Minibinder substitutions against a galactose-binding like protein

A loop phenylalanine is the most distinctive residue at this site on the galactose-binding like protein from Bacillariaceae. Side chains from two helices of a 74-residue minibinder gather around it.

Target sequence: MSTTTLKRDESLTLLSHTSTGTTAKASSILQNNSKVYGPAHALDCTNTLSSWNSEGNPKGKTESFLVIDFSGSGKNHNRTVNPVELVVQFQAGFAAEEITLYRKNNTKADDDNSGDNKPRWLKVDEMEAEDDHESQSFPLYVEEPTTALKIVFNETTDFYGRVIIYQIQIWGKEFGDE

Starting binder sequence: SMSPEKKKFIKYIKRSAKLLRKEGSPAFIEIIEKLEELAEYYEENPDDVTDEEIDETYNLAESYRELAEELRKQ

The predicted pose of the binder on its target:
């Protein structure tokens, strides 16, 4: 399979590409200016100069995160995926040194189930990242197919807690939508 | 003594110097040395860390980080 390349398995696809209907939402957007600083820029592989910029979090009381929703809109029919790799590119100085990954819990209670204590998000892993402008790759070990990921950025490196991300890529395989 | 905010500030100064040193440009040598000296000074003199000094140092480091970003875009 591998030749001399250090590249990814060719059977994997870029699950987070916007052409697939994948969308992103953020915990905050600098100045509420989604056109300039919105999370969709983190999914845009064609413009390496645009980014998601969060608001400051000087007291560290709130979380900075992105939600990547693979299910798309309208005709998505609960698109499910098996993510196997996360790539993150920060702006140096505005990074997070700890990343916590969650998957959406797609288990639905029966209509007559009265005990609704199941969490919406299930923790997958924690990863250590560097404050560096180079892209960083993390293997993912997601036990079940999912429709969305939540990526929480902890141990931020900016004094006022801003996070700036040029790129988020989720690589993996499509799963049946049933 | 050393409050959590002052520790965070000193860590930020050291991190900023480290990031600029990774750029490898001679344009950053003076600011890197200044940041390293400030970090050493404030470790020994934490009572000299004020809100005004934090703001001034942050804006200075940010301006050089922005310059580094512009250089990478070339």
């Amino acid at each position: 399979m591998s030749t001399t390349t250090l590249k990814r398995d060719e059977s994997l696809t870029l699950l987070s590409h916007t052409s697939t209907g994948t969308t992103a939402k953020a915990s905050s957007i600098l100045q509420n200016n989604s056109k300039v600083y919105g999370p969709a820029h983190a999914l845009d592989c064609t413009n390496t100069l645009s980014s998601w910029n969060s608001e400051g979090n000087p007291k560290g009381k709130t979380e900075s995160f992105l939600v990547i929703d693979f299910s798309g809109s309208g005709k998505n029919h609960n698109r499910t995926v098996n993510p196997v790799e996360l790539v993150v590119q920060f702006q140096a100085g505005f990074a997070a040194e700890e990343i916590t990954l969650y998957r959406k819990n797609n288990t639905k209670a029966d209509d007559d189930n009265s005990g609704d204590n199941k969490p919406r998000w299930l923790k997958v892993d924690e990863m250590e990242a560097e404050d560096d402008h180079e892209s960083q790759s993390f293997p993912l070990y997601v036990e079940e197919p999912t429709t969305a990921l939540k990526i929480v950025f902890n141990e931020t490196t900016d004094f006022y807690g801003r996070v700036i991300i040029y790129q988020i890529q989720i690589w993996g395989k499509e799963f049946g939508d049933e | 003594s050393m409050s959590p905010e002052k520790k965070k500030f000193i860590k930020y100064i050291k991190r900023s110097a480290k990031l600029l040193r990774k750029e490898g440009s001679p344009a950053f040598i003076e600011i890197i040395e200044k940041l390293e000296e400030l970090a050493e000074y404030y470790e020994e003199n934490p009572d000299d860390v004020t809100d005004e000094e934090i703001d001034e140092t942050y804006n200075l480091a940010e301006s050089y980080r922005e310059l580094a970003e512009e250089l990478r875009k070339q």

All structures and changes in binding described here are computed, and none has been checked by experiment. Each design modifies the baseline, meaning the best binder so far.

Initially, the target's Phe159 is surrounded by binder Lys8, Phe9 and Tyr12 from helix 1 and Ile54 and Tyr58 from helix 3. Further along helix 1, Arg15 and Lys22 meet acidic target residues, while helix 3 runs toward the target's Gln91, His133 and Tyr166.

The first design changes arginine 15 to glutamine and tyrosine 58 to phenylalanine. Arg15 forms salt bridges with target Glu97 and Asp131 and touches Thr157, while Tyr58 hydrogen bonds to target Asp158 and lies against Phe159 and Tyr160. Predicted affinity is much lower, and the binder cannot be placed reliably. Losing the positive charge, the hydroxyl or both probably leaves acidic target groups without partners.

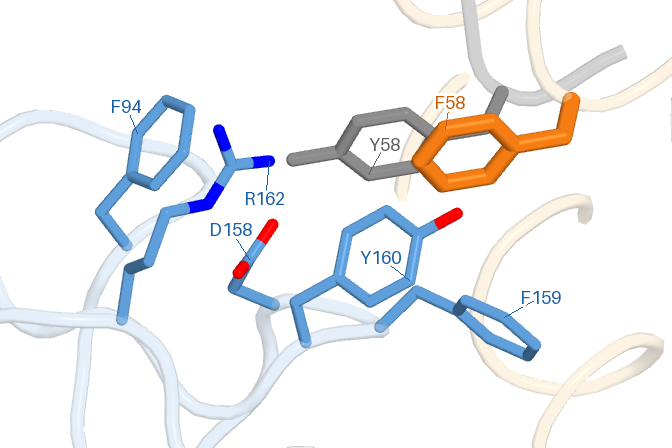
Binder tyrosine 58 to phenylalanine near target Asp158, Phe159 and Tyr160, with the old side chain gray, the new one orange and target residues blue. Only one of the repeated predictions is pictured each time, with dashes for its possible hydrogen bonds; the text follows the consensus of the predictions, so the two can differ.

In helix 1, phenylalanine 9 goes to leucine and leucine 19 to isoleucine. Phe9 rests against target Phe159, and Leu19 against target Ala92 and Asp131. The design ranks far worse. No dependable complex emerges, so the loss of aromatic packing at position 9 is only a possible cause.

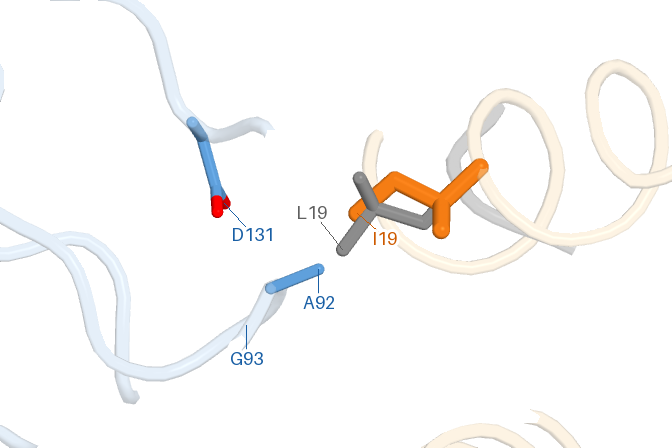
Binder leucine 19 to isoleucine, overlaid on the baseline pose, beside target Ala92, Gly93 and Asp131.

In helix 3, arginine 65 goes to leucine and glutamate 66 to asparagine. Arg65 leans on target Phe94, whereas Glu66 has no lasting partner. Computed binding goes up sharply. Asn66 hydrogen bonds to target Gln91, and Leu65 only grazes Gln91, Ala92 and Gly93. Binder Tyr12 gains contact with target Asp158, and binder Glu69 with target Tyr166. A neutral amide may suit Gln91, and a shorter side chain at 65 may let the helix settle, but the effects cannot be separated. Both substitutions enter the baseline.

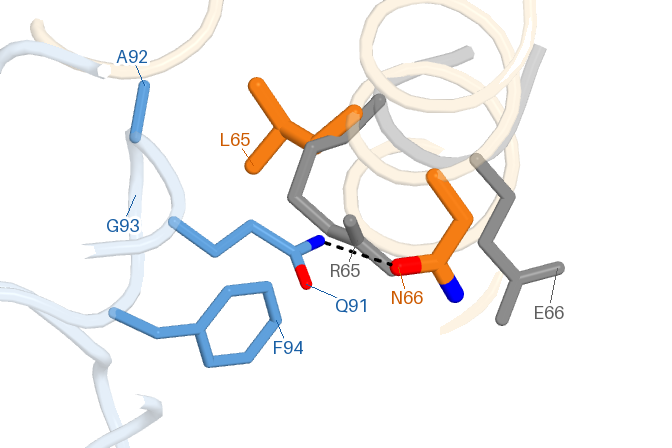
Binder arginine 65 to leucine and glutamate 66 to asparagine, facing target Gln91, Ala92, Gly93 and Phe94.

The next design takes leucine 65 to glycine and glutamate 69 to methionine. Leu65 skims the target loop at Ala92, while Glu69 touches target Gln91 and hydrogen bonds to Tyr166. By the model, this variant is much less likely to bind. The Gly65 backbone hydrogen bonds to target His133, and Met69 contacts His133 and Tyr166 without the old hydrogen bond. New bonds appear elsewhere, including binder Asn66 to target Tyr166, but a helix loosened by glycine or the missing carboxylate may outweigh them.

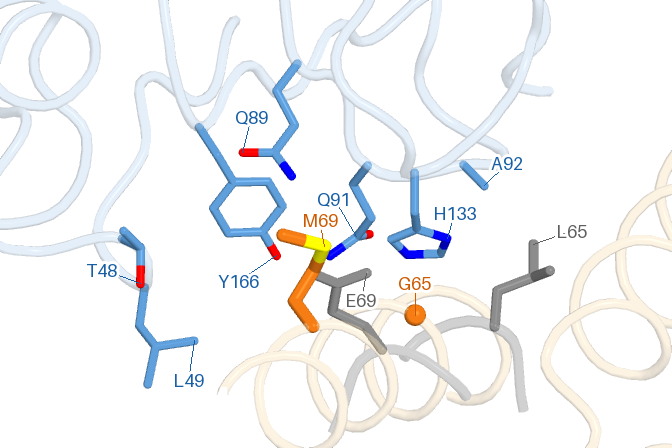
Binder leucine 65 to glycine and glutamate 69 to methionine, near target Gln91, His133 and Tyr166.

Tyrosine 12 to threonine is paired with lysine 73 to methionine. Tyr12 covers target Asp158 and Phe159, and Lys73, at the end of helix 3, touches target Leu49. Predicted affinity is lower. Thr12 keeps only Phe159, Met73 reaches both Leu49 and Tyr166, and binder Leu19 loses target Asp131. The small threonine plausibly covers the loop less well than a ring.

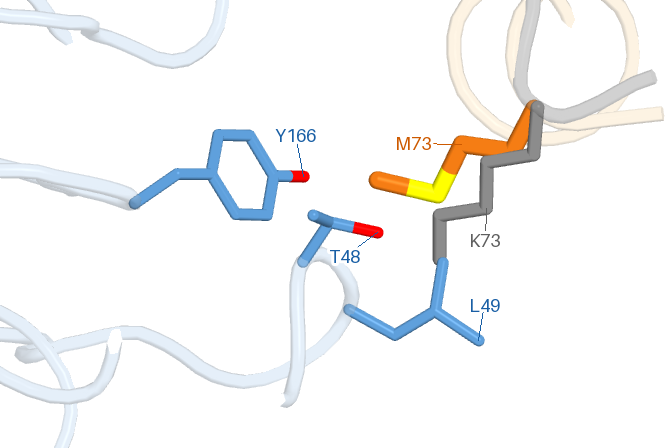
Binder lysine 73 to methionine, with target Thr48, Leu49 and Tyr166.

Another design changes phenylalanine 9 to methionine and arginine 72 to tryptophan. Phe9 adjoins target Phe159, and Arg72 in helix 3 hydrogen bonds to target His133. Computed binding goes down steeply. Both replacements touch the same partners, but the His133 hydrogen bond is gone. Binder Tyr12 and Ile54 also lose Phe159, and binder Lys8 loses its bond to that residue's backbone, suggesting that the Phe9 ring helps organize the cluster.

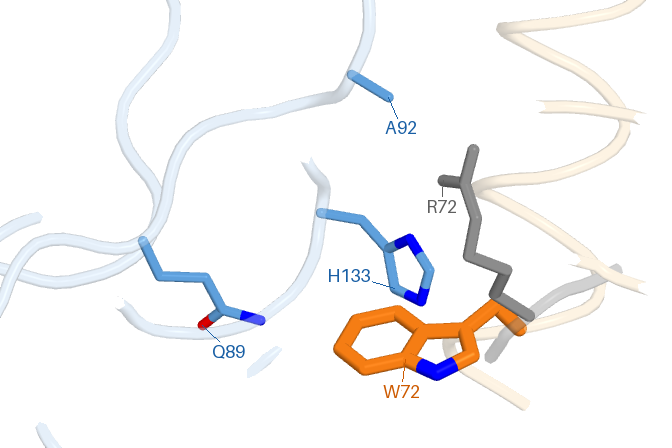
Binder arginine 72 to tryptophan, with target Gln89, Ala92 and His133.

Next come tyrosine 12 to histidine and leucine 19 to isoleucine. Tyr12 contacts target Asp158 and Phe159, and Leu19 contacts target Ala92 and Asp131. This design ranks worse. His12 retains both partners and adds a hydrogen bond to the Phe159 backbone, while Ile19 loses Asp131. The contacts do not clearly explain the result, though a smaller ring or isoleucine's weaker preference for helices could contribute.

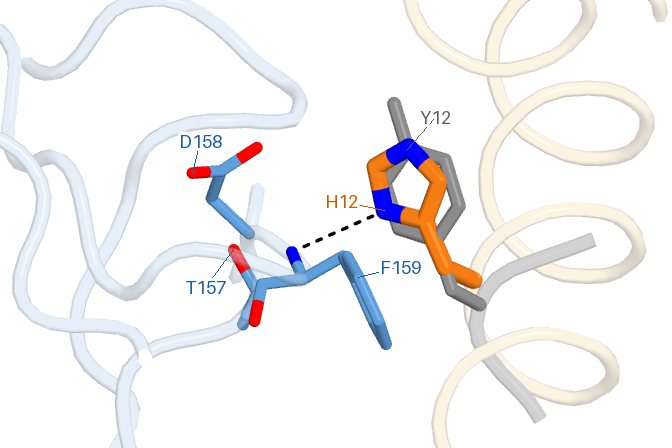
Binder tyrosine 12 to histidine, beside target Thr157, Asp158 and Phe159.

Along helix 3, isoleucine 54 goes to phenylalanine and glutamate 69 to asparagine. Ile54 touches target Phe159, and Glu69 meets target Gln91 and Tyr166. Predicted affinity is far lower. Phe54 has no persistent target contact, whereas Asn69 still touches Gln91 and hydrogen bonds to Tyr166. The ring may not fit where isoleucine sits, and the lost charge at 69 may also matter.

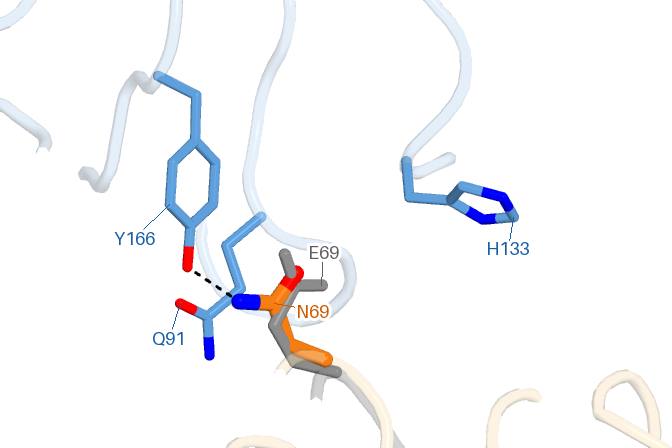
Binder glutamate 69 to asparagine, with target Gln91, His133 and Tyr166.

Phenylalanine 9 to tryptophan comes with arginine 72 to asparagine. The original residues engage target Phe159 and His133, respectively. The model makes this design much less likely to bind and gives it no trustworthy placement. Tryptophan may crowd the cluster, and asparagine may fall short of the histidine.

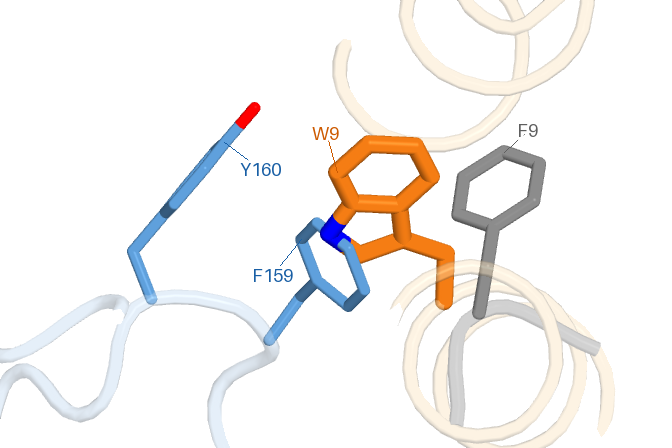
Binder phenylalanine 9 to tryptophan, overlaid on the baseline pose, near target Phe159 and Tyr160.

The following design changes tyrosine 58 to glutamine and glutamate 69 to phenylalanine. In the baseline they hydrogen bond to target Asp158 and Tyr166, respectively, and Tyr58 also lies along Phe159 and Tyr160. It ranks far worse. The bound arrangement is uncertain, but removing a ring at one place and a hydrogen bond acceptor at another could loosen helix 3 from the target.

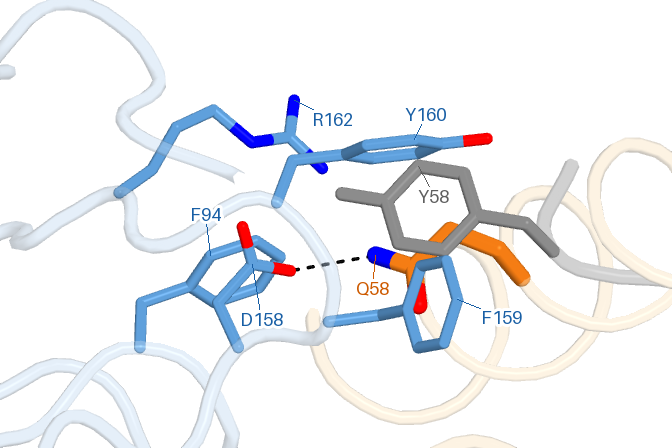
Binder tyrosine 58 to glutamine, among target Asp158, Phe159, Tyr160 and Arg162.

In helix 1, lysine 8 goes to tyrosine and leucine 19 to arginine. Lys8 touches target Phe159 and hydrogen bonds to its backbone, while Leu19 sits by target Ala92 and Asp131. Computed binding goes down a long way. Tyr8 contacts target Lys61 and Phe159 but bonds to the backbone of Thr156 and Asp158 instead. Arg19 bonds to the Asp131 backbone and forms a salt bridge with target Asp132, while binder Arg15 loses its bridge to Asp131. The new interactions may displace better ones.

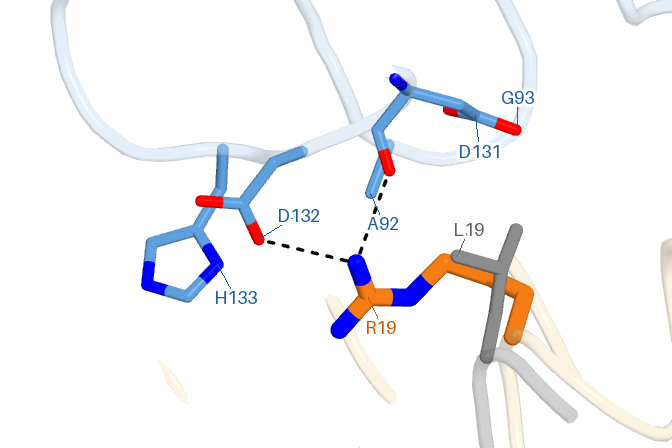
Binder leucine 19 to arginine, near target Ala92, Asp131 and Asp132.

Lysine 8 to phenylalanine and phenylalanine 9 to tryptophan alter neighbors that both touch target Phe159. Predicted affinity is much lower, with no well-defined complex. A phenylalanine side chain cannot donate lysine's hydrogen bond, and the added bulk may obstruct the loop.

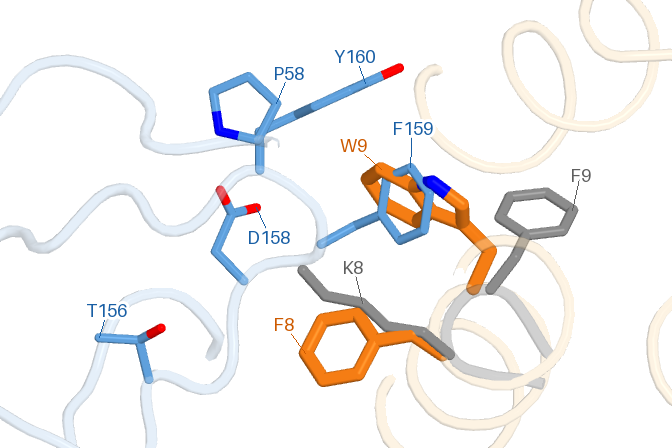
Binder lysine 8 to phenylalanine and phenylalanine 9 to tryptophan, overlaid on the baseline pose, near target Asp158, Phe159 and Tyr160.

Another design takes glutamate 5 to serine and glutamate 62 to phenylalanine. Glu5 in helix 1 only brushes target Phe159, while Glu62 in helix 3 touches target Phe94 and forms a salt bridge with Arg162. It is less likely to bind, by the model. Ser5 remains marginal, and Phe62 keeps the Phe94 contact, leaving the lost salt bridge as the likeliest cause.

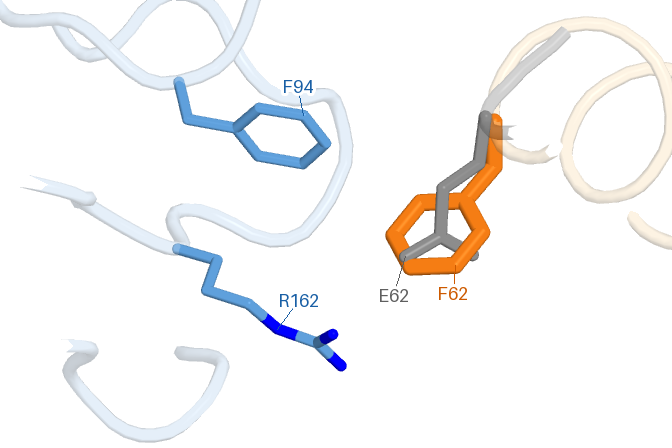
Binder glutamate 62 to phenylalanine, with target Phe94 and Arg162.

Leucine 19 to isoleucine now accompanies tyrosine 58 to glutamate. Leu19 meets target Ala92 and Asp131, and Tyr58 spans target Asp158 to Tyr160. Computed binding goes down. Ile19 again keeps only Ala92. Glu58 still touches Phe159 and Tyr160 and gains a salt bridge to target Arg162, but it sits close to Asp158, where repulsion may cancel that gain.

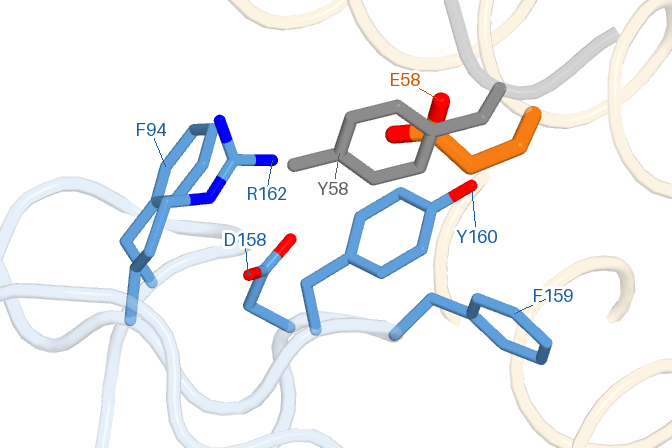
Binder tyrosine 58 to glutamate, among target Asp158, Phe159, Tyr160 and Arg162.

Next, glutamate 23 goes to asparagine and glutamate 69 to aspartate. Glu23 in helix 1 has no regular partner, while Glu69 touches target Gln91 and hydrogen bonds to Tyr166. Predicted affinity is higher. Asn23 lies against target His133, and Asp69 preserves glutamate's contacts with a shorter side chain. The added contact, less negative charge near target Asp131 and Asp132, or a less flexible acid could each help. Both substitutions join the baseline.

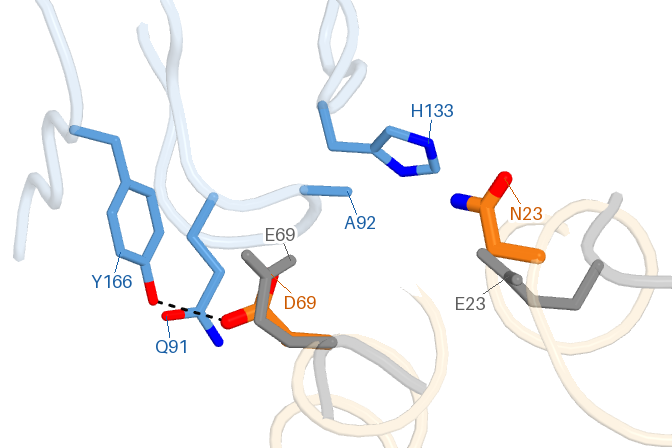
Binder glutamate 23 to asparagine and glutamate 69 to aspartate, with target Gln91, His133 and Tyr166.

Glutamate 5 to arginine is combined with asparagine 66 to glutamine. Glu5 scarcely reaches target Phe159, and Asn66 hydrogen bonds to target Gln91. The design ranks about the same, and the baseline stands. Arg5 contacts Phe159 more fully, while Gln66 keeps the Gln91 bond and adds target Phe94. Either amide seems to serve, and the extra contacts bring no evident gain.

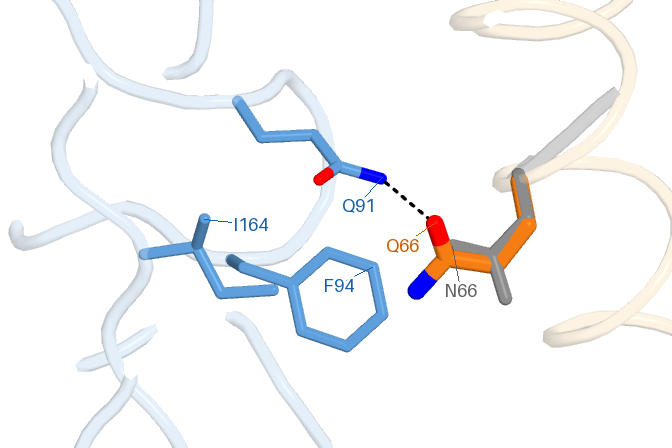
Binder asparagine 66 to glutamine, with target Gln91, Phe94 and Ile164.

The best design overall carries glutamate 23 to asparagine, arginine 65 to leucine, glutamate 66 to asparagine and glutamate 69 to aspartate. Its predicted affinity is far higher than the starting binder's, and its interface is modelled with confidence.

Final binder sequence: SMSPEKKKFIKYIKRSAKLLRKNGSPAFIEIIEKLEELAEYYEENPDDVTDEEIDETYNLAESYLNLADELRKQ

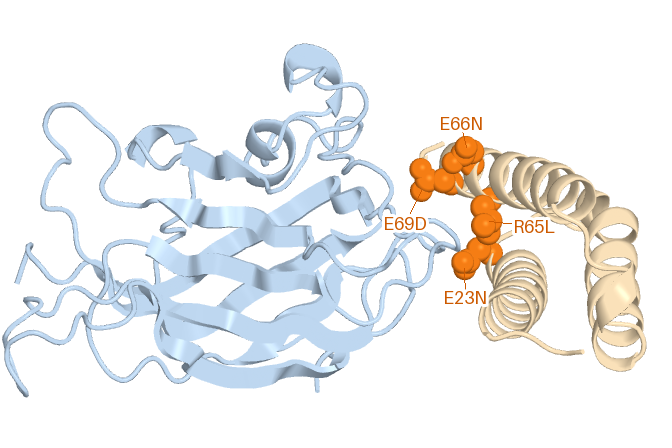
The whole final complex, with the target pale blue, the binder pale orange and side chains that differ from the start as orange spheres.

Because every design changes a pair of residues, preferences at single positions are inferences. The predictions favor enclosing target Phe159 with binder Lys8, Phe9, Tyr12, Ile54 and Tyr58, which combine fitted hydrophobic surfaces with hydrogen bonds to the loop. They favor retaining complementary charges: binder Arg15 with target Glu97 and Asp131, and binder Glu62 with target Arg162. Binder Lys22 pairs with target Asp132 but is never varied, and Leu19 fits beside target Ala92.

Toward the target's Gln91, His133 and Tyr166, the predictions favor neutral amides at binder positions 23 and 66, leucine at 65 and a short acid at 69, with Arg72 and Lys73 retained. They disfavor resizing the side chains that enclose Phe159, placing an acid beside Asp158, putting glycine at 65, and trading salt bridges or hydrogen bonds for hydrophobic bulk, even when new contacts appear in exchange.